The binder, a nanobody, covered a largely helical surface of a RidA family protein from Alteromonadaceae, where acidic and amide side chains lay among nonpolar ones.

Target sequence: MATDIIYTIKAPSPGGHYVQALKHEGLLYISGQLSFPPEGPTSLNDNFTEQAAQAFENVGAVLNEAGLDFSHILQLRAYIVGIENWPAFDQVCAQYLQEYKPARAVVPVPTLHYGCMVELEAVARVISTK

Starting nanobody: QVQLQESGGGLVQAGGSLRLSCAASGNISRYFMVGWYRQAPGKEREFVAGIFRRGLINYADSVKGRFTISRDNAKNTVYLQMNSLKPEDTAVYYCAVQPLGKGPSSEPEWYWGQGTQVTVSS

Predicted starting complex, target first:
């Protein structure tokens, strides 16, 4: 049970009643990662593209702690402030995922916690052994 | 404008090892990603491994567990340690750096090295 919970100091610590990620039955469920760095929300960049990159870095850190990377993402859900930022989000997504294309939704929202403009949640497959 | 020079390619038997180096003319620690791509004859260039600005590392599935990317910021150099080489790894290997993109209407700018040939014989 404890080995099913993922935690890394390379991603923001949970600020509420949740874990960074949870393994269950061959899947990794990654909680929503906001767009501030592990140092905390006072370090939030005010540029959308930089925030999108930081949100992906946070997801990547959680994936790496579980022995995975972006190629293992099956489903990516993105919440962005301002639909006009969809094209910039899509480009940052492509830069991190490269050739790997997950199932994806990008949903505009009115606000995110701490004034963030990006939040990502994901489901990834856990590496199976034979 | 950064210039990149690869070295360390060559001919090696299957199962062997090579270490590629990429010397940069300027500070590579500021780029969004530094890494390695490869292109076999008649195929598209493909991602091999990359180091993102904050140290996150990513590998292509085909090289995981066999290749290790690293960098030495003091020397402005990126390395690719290639172990357990297979004939399928035969390609020209390119060092690349990429700034953070500006939107979907523009492809991210890439700065490429000249490439170094890696040939793996069976």
């Amino acid at each position: 049970m404890a080995t099913d919970i993922i935690y890394t100091i390379k991603a923001p610590s949970p600020g509420g009643h949740y874990v960074q990620a949870l393994k269950h039955e061959g899947l990794l469920y990654i909680s929503g990662q906001l767009s501030f760095p592990p140092e905390g929300p006072t370090s939030l960049n005010d540029n959308f593209t930089e925030q999108a990159a930081q949100a992906f870095e946070n997801v990547g850190a959680v994936l790496n702690e579980a022995g995975l990377d972006f190629s293992h993402i099956l489903q990516l859900r993105a919440y962005i402030v301002g639909i006009e930022n969809w094209p910039a989000f899509d480009q940052v997504c492509a830069q991190y995922l490269q050739e790997y294309k997950p199932a994806r939704a990008v949903v505009p929202v009115p606000t995110l916690h701490y004034g963030c403009m990006v939040e990502l949640e994901a489901v990834a497959r856990v590496i199976s052994t034979k | 404008q950064v210039q990149l020079q690869e070295s360390g390619g060559g001919l090696v038997q299957a199962g062997g090892s090579l270490r590629l180096s990429c010397a940069a003319s300027g500070n590579i620690s500021r780029y969004f990603m530094v890494g390695w791509y490869r292109q076999a004859p008649g195929k598209e260039r493909e991602f091999v491994a990359g180091i993102f600005r904050r140290g996150l590392i990513n590998y292509a599935d085909s090289v995981k567990g066999r290749f290790t990317i690293s960098r030495d910021n003091a020397k402005n150099t990126v390395y690719l340690q290639m172990n357990s080489l297979k004939p399928e790894d035969t390609a020209v290997y390119y060092c690349a750096v990429q700034p953070l993109g500006k939107g979907p209407s523009s492809e991210p700018e890439w700065y490429w090295g000249q490439g170094t040939q890696v040939t793996v014989s069976s």

Nothing was measured in a laboratory: all structures and outcomes were computed. Numbering runs sequentially along each chain rather than by an antibody scheme. Each step replaced binder residues in the best design so far and was judged against that design.

The first step combined Tyr59 to Ile in CDR2 with Pro104 to Gly in CDR3. The tyrosine had grazed target Asp69 and Tyr100, and the proline had rested on target Pro87 and Ala88. Predicted engagement remained about steady, and neither replacement was kept. Ile59 brushed target Asp69, and Gly104 target Pro87 and Gln91, suggesting that neither original side chain was essential here.

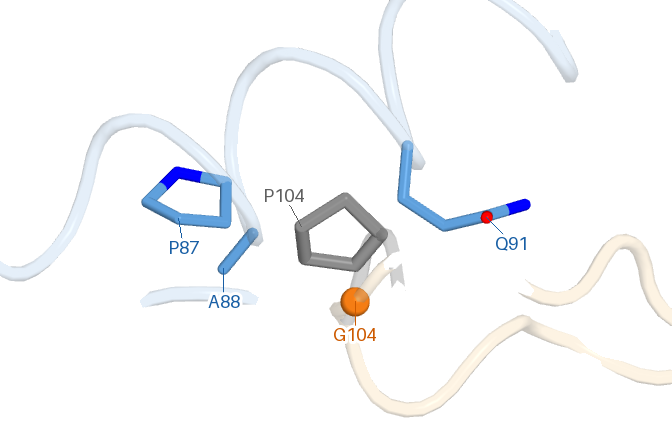
Pro104 to Gly near target Pro87, Ala88 and Gln91, with the old side chain gray, the new one orange and target residues blue. These views use one predicted model apiece and draw its polar contacts as dashes; the text follows the consensus of the predictions, so the two can differ.

Phe52 to Asn and Ser106 to Gly came next. Phe52 had lain against target Tyr96, and Ser106 had made a backbone hydrogen bond to target Gln91. According to the model, the pair diminished binding. No reliable pose emerged, so lost aromatic packing was only a possible cause.

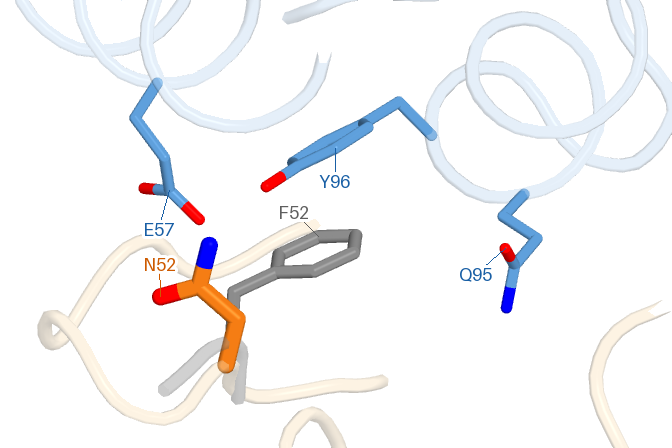
Phe52 to Asn, overlaid on the earlier pose, with target Glu57, Gln95 and Tyr96.

Leu100 to Ile altered a CDR3 residue that touched target Thr49, Glu50 and Ala53. It was expected to lower affinity. The binder could not be placed with confidence, but branching next to the backbone may have fitted this helical patch poorly.

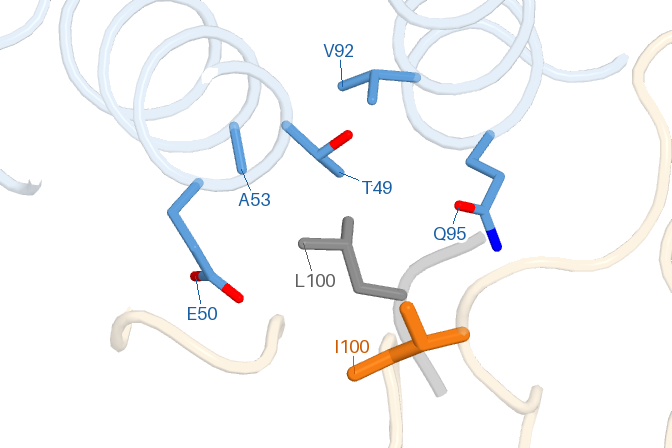
Leu100 to Ile with target Thr49, Glu50 and Ala53.

Glu107 to Ser changed a CDR3 residue that skimmed target Gln91. Following this replacement, the modelled complex showed greatly improved binding, and Ser107 was carried forward. The serine had no lasting contact, but binder Asp61 gained a hydrogen bond to target Tyr100, Lys102 a backbone bond to target Gln95, and Pro104 packing against target Ala94. Removing a negative charge near an acidic target may have let the loop settle.

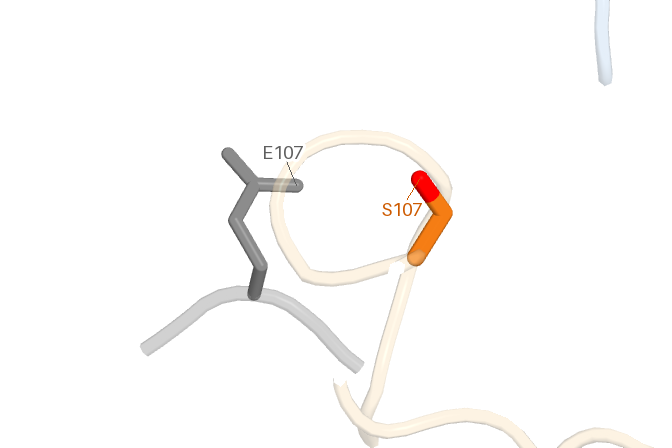
Glu107 to Ser, with the old binder overlaid on the new pose and no target residue close enough to draw.

Phe32 to Leu in CDR1 accompanied Leu100 to Ser. Phe32 had contacted target Gln95 and Tyr96, and Leu100 target Thr49, Glu50 and Ala53. Predicted engagement faded sharply. The pose was uncertain, though a small polar serine probably could not supply leucine's packing.

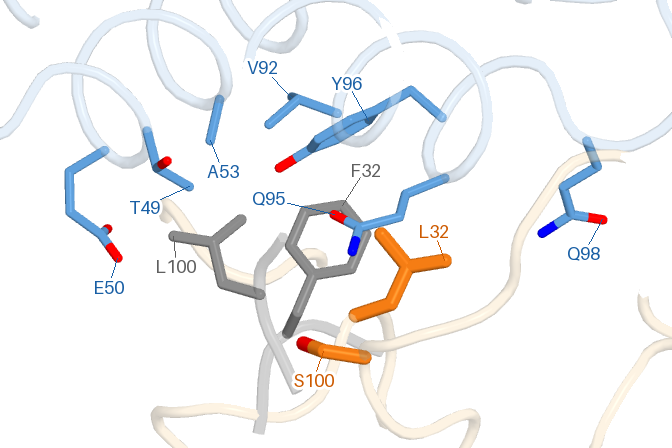
Phe32 to Leu and Leu100 to Ser with target Thr49, Ala53, Gln95 and Tyr96.

In CDR3, Gln98 to Val and Gly103 to Leu replaced residues that had hydrogen-bonded to target Gln95 and Gln91, respectively. The model indicated essentially no effect on binding, and neither was retained. Val98 scarcely reached target Gln95, while Leu103 leaned on target Gln91, so added packing may have offset lost hydrogen bonds.

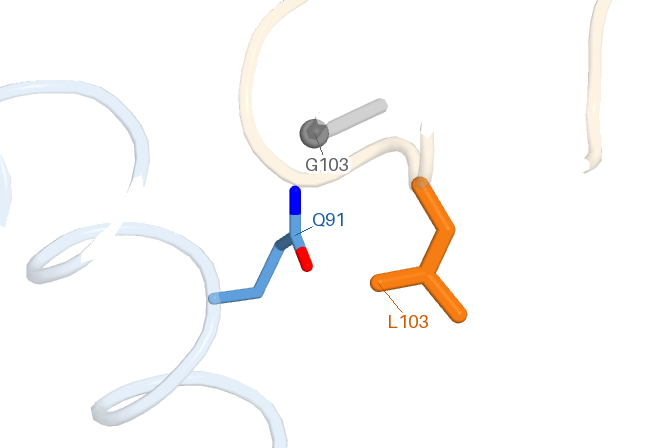
Gly103 to Leu beside target Gln91, with the old binder overlaid on the new pose.

Pro104 to Ala removed the ring that now sat against target Ala94. Affinity was expected to fall. Ala104 held no steady contact, and binder Lys102 lost its backbone bond to target Gln95, suggesting that proline supported this particular loop arrangement.

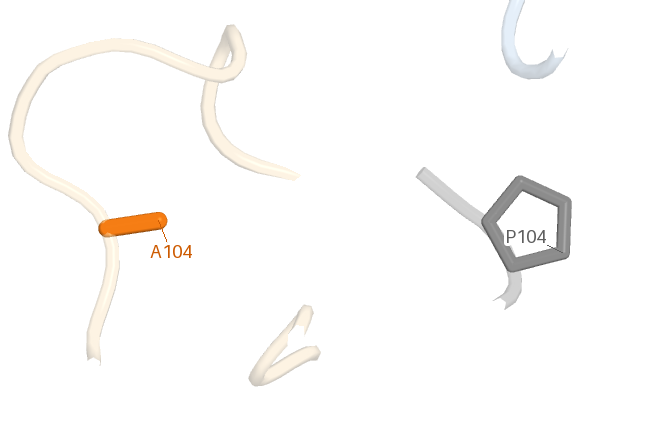
Pro104 to Ala, with the old binder overlaid on the new pose and no target residue within drawing range.

Lys102 to Ala shortened a residue with a backbone bond to target Gln95. Afterwards, the computed complex showed impaired binding. That bond survived, but binder Gln98 lost its hydrogen bond to target Gln95, and binder Tyr59 and Asp61 each lost one to target Tyr100. The lysine's contribution was perhaps indirect.

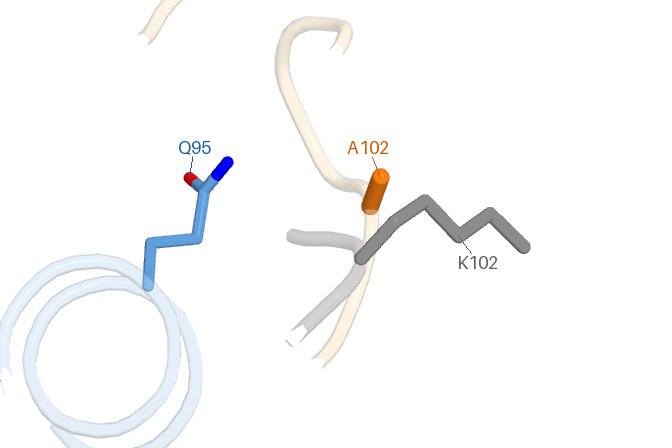
Lys102 to Ala beside target Gln95, with the old binder overlaid on the new pose.

Arg54 to Tyr in CDR2 was paired with Leu100 to Asn. Arg54 had rested on target Glu57, and Leu100 on target Thr49, Glu50 and Ala53. Engagement was predicted to fade. In a shifted pose, Tyr54 hydrogen-bonded to target Glu50 and covered target Ala53, Gln54 and Glu57, whereas Asn100 found no stable partner. Losing the leucine may have outweighed the new contacts.

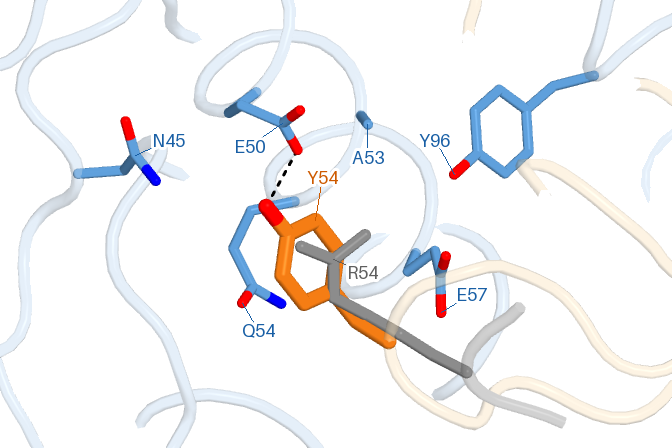
Arg54 to Tyr with target Glu50, Ala53, Gln54 and Glu57.

Phe32 to Leu then returned with Arg54 to Phe. Phe32 had touched target Gln95 and Tyr96, and Arg54 target Glu57. By the model's account, binding was enhanced, and both replacements were kept. Leu32 retained the same partners, while the pose shifted and Phe54 spread over target Glu50, Ala53, Gln54 and Glu57. Binder Arg53, Phe54 and Gly55 gained backbone hydrogen bonds to target Glu57. The flat ring plausibly seated CDR2 against the helix, although neither replacement was tested alone.

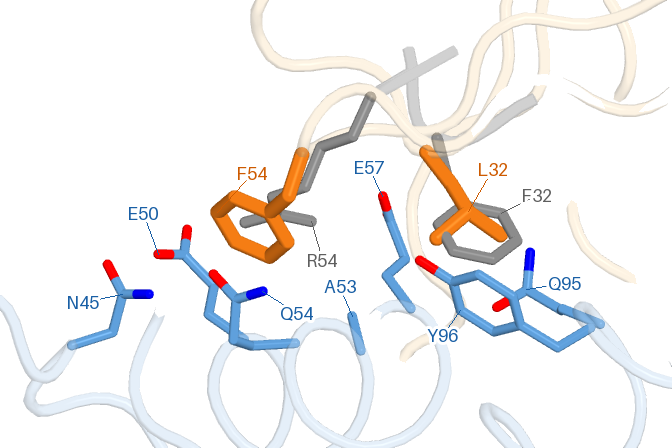
Arg54 to Phe and Phe32 to Leu with target Glu50, Ala53, Glu57, Gln95 and Tyr96.

Leu100 to Phe and Pro104 to Ala changed residues that now contacted target Thr49 and Pro87, respectively. The pair was expected to raise affinity and was carried forward. Phe100 reached target Thr49 and Ala53, Ala104 stayed on target Pro87, and binder Arg30 gained a salt bridge to target Glu50. The larger ring may have filled its patch better, and proline seemed dispensable in this pose, but their effects were not separated.

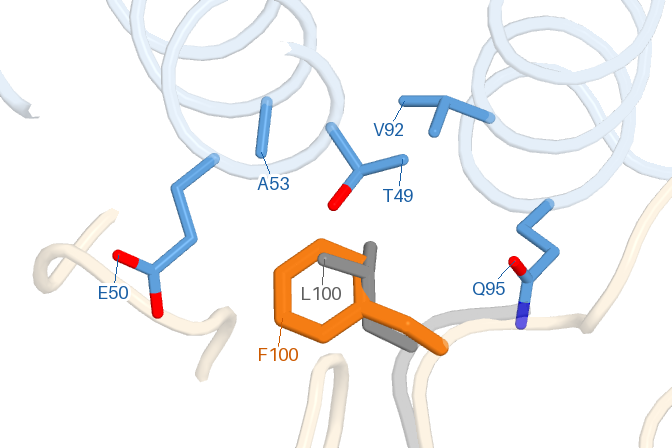
Leu100 to Phe with target Thr49, Glu50, Ala53 and Val92.

Leu32 to Phe was combined with Leu56 to Ala in CDR2. Leu32 had touched target Gln95 and Tyr96, while Leu56 had nestled among target Glu57, Gly60, Ala61 and Phe70. The resulting complex showed severely impaired binding in the model. Phe32 kept the same partners, but Ala56 reached only target Glu57, and binder Ile57 and Asn58 lost hydrogen bonds to target Asn64. Vacating the nonpolar hollow was the likelier cause.

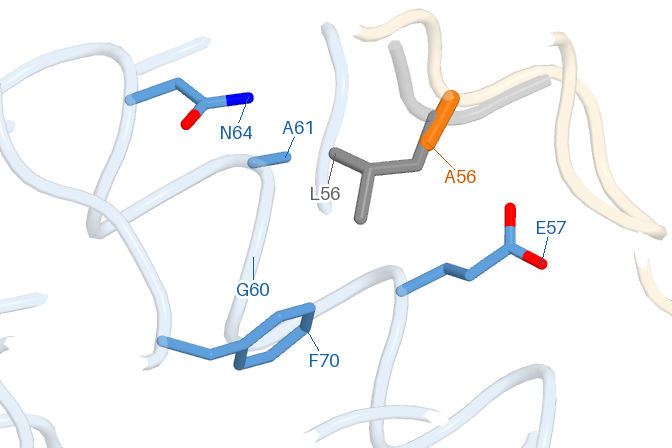
Leu56 to Ala with target Glu57, Gly60, Ala61 and Phe70.

Leu56 to Gly, made alone, removed the side chain from that hollow entirely. Predicted engagement fell steeply. No dependable pose was found, though lost packing and a more flexible backbone were both plausible reasons.

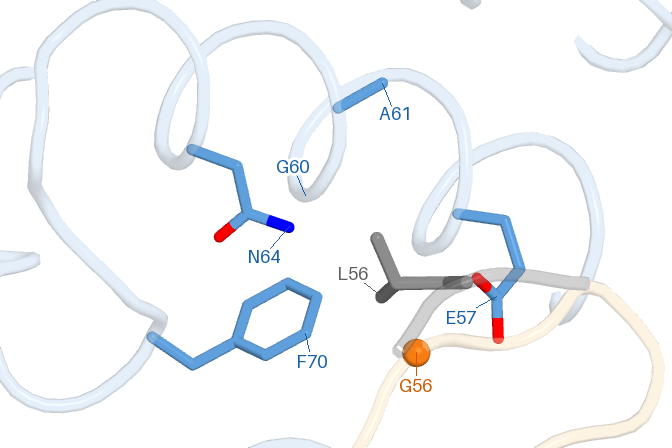
Leu56 to Gly with target Gly60, Ala61 and Phe70.

Leu56 to Gly was repeated with Tyr59 to Asn, at a position by then without steady target contact. The model pointed to greatly diminished binding. Neither new residue held the target, and the links from binder Arg30 to target Glu50 and binder Asn58 to target Asn64 disappeared, consistent with Leu56 acting as an anchor.

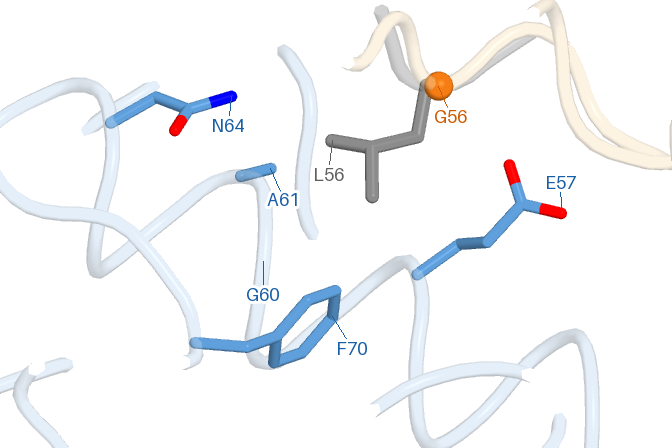
Leu56 to Gly with target Glu57, Asn64 and Phe70.

Arg53 to Gln came with Lys102 to Asn. Arg53 had formed a salt bridge with target Glu50 and a backbone bond to target Glu57, while Lys102 no longer had a regular partner. Affinity was expected to drop substantially. Gln53 kept only the backbone bond, and binder Arg30 also lost its bridge, although Asn102 gained a backbone bond to target Gln91. Lost charge pairing probably contributed.

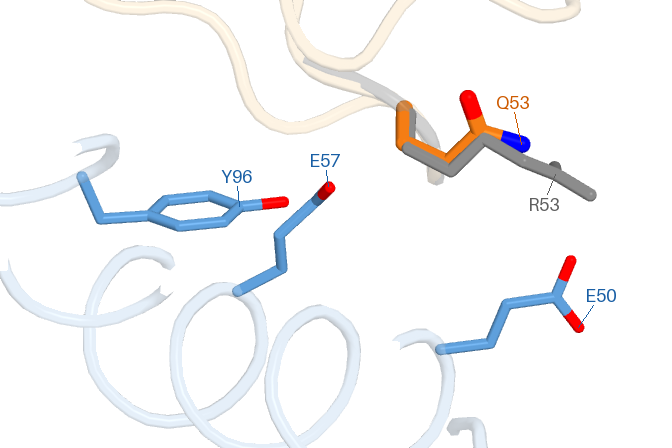
Arg53 to Gln with target Glu50, Glu57 and Tyr96.

Phe54 to Ile was joined by Gly103 to Lys. Phe54 had covered target Asn45, Glu50, Ala53, Gln54 and Glu57, and Gly103 had grazed target Gln91. Following these replacements, computed binding was much weaker. Without a trustworthy pose, loss of the flat ring could not be distinguished from disturbance of CDR3.

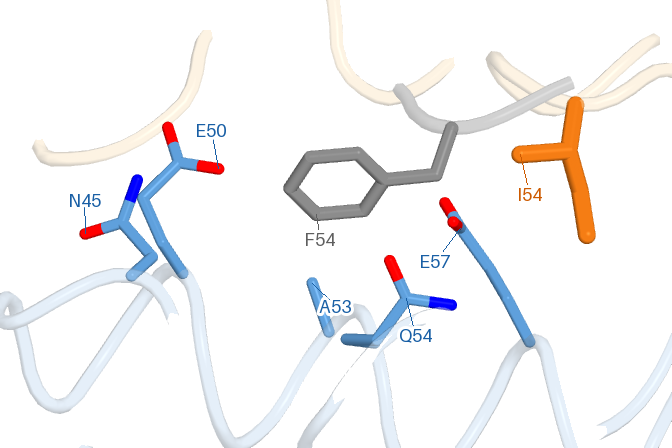
Phe54 to Ile with target Asn45, Glu50, Ala53, Gln54 and Glu57.

Pro99 to Met and Gly103 to Arg both altered CDR3, where Pro99 had made a backbone bond to target Gln95 and Gly103 had brushed target Gln91. Predicted engagement faded markedly. Met99 only skimmed target Gln95, binder Gly101 lost its bond to that residue, and Arg103 found no steady partner. The loop's shape may have depended on the rigid proline, the flexible glycine or both.

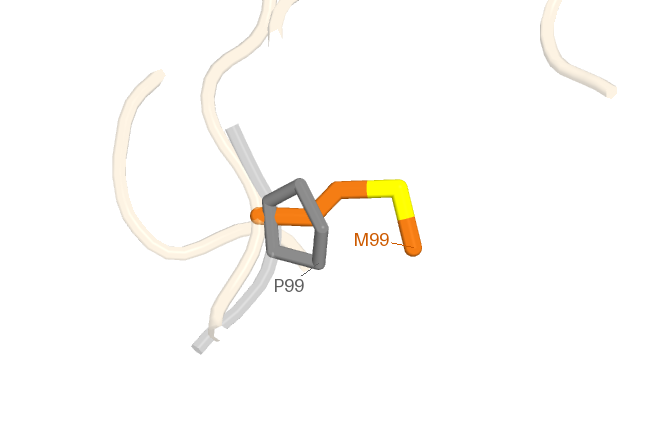
Pro99 to Met, with no target residue near enough to be drawn.

The best design overall carried Phe32 to Leu, Arg54 to Phe, Leu100 to Phe, Pro104 to Ala and Glu107 to Ser. It was predicted to bind far better than the starting nanobody, with a confidently modelled interface.

Final nanobody: QVQLQESGGGLVQAGGSLRLSCAASGNISRYLMVGWYRQAPGKEREFVAGIFRFGLINYADSVKGRFTISRDNAKNTVYLQMNSLKPEDTAVYYCAVQPFGKGASSSPEWYWGQGTQVTVSS

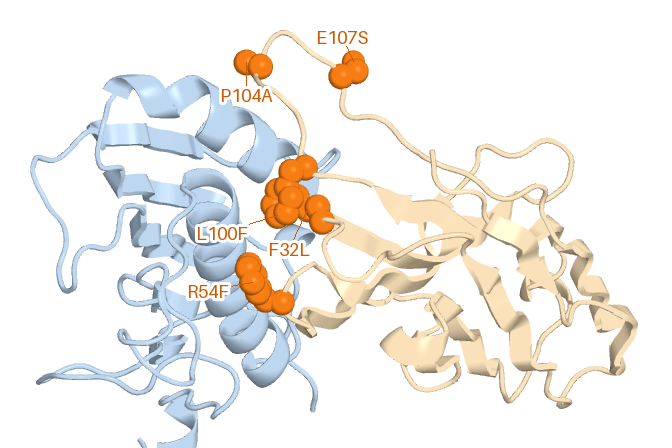
The final complex, with the target pale blue, the binder pale orange and side chains that differ from the start as orange spheres.

The predictions favored a binder whose CDR2 lay along the target helix bearing Glu57 and held that residue through backbone hydrogen bonds. The preferred side chains were phenylalanine at binder position 54, leucine at 56 for the hollow beside target Phe70, and arginine at 53, which joined binder Arg30 in pairing with target Glu50. Binder Leu32 and Phe52 supplied nonpolar cover for target Tyr96.

In CDR3, the predictions favored leucine or phenylalanine at 100, backbone bonds from Pro99 and Gly101 to target Gln95, and serine over glutamate at 107. Alanine at 104 was favored only alongside Phe100 in the shifted pose. The clearest things to avoid were shrinking Leu56 and placing isoleucine at 100. Paired replacements also argued, less directly, against small polar residues at 100 and against giving up Phe52, Arg53, Phe54 or Pro99.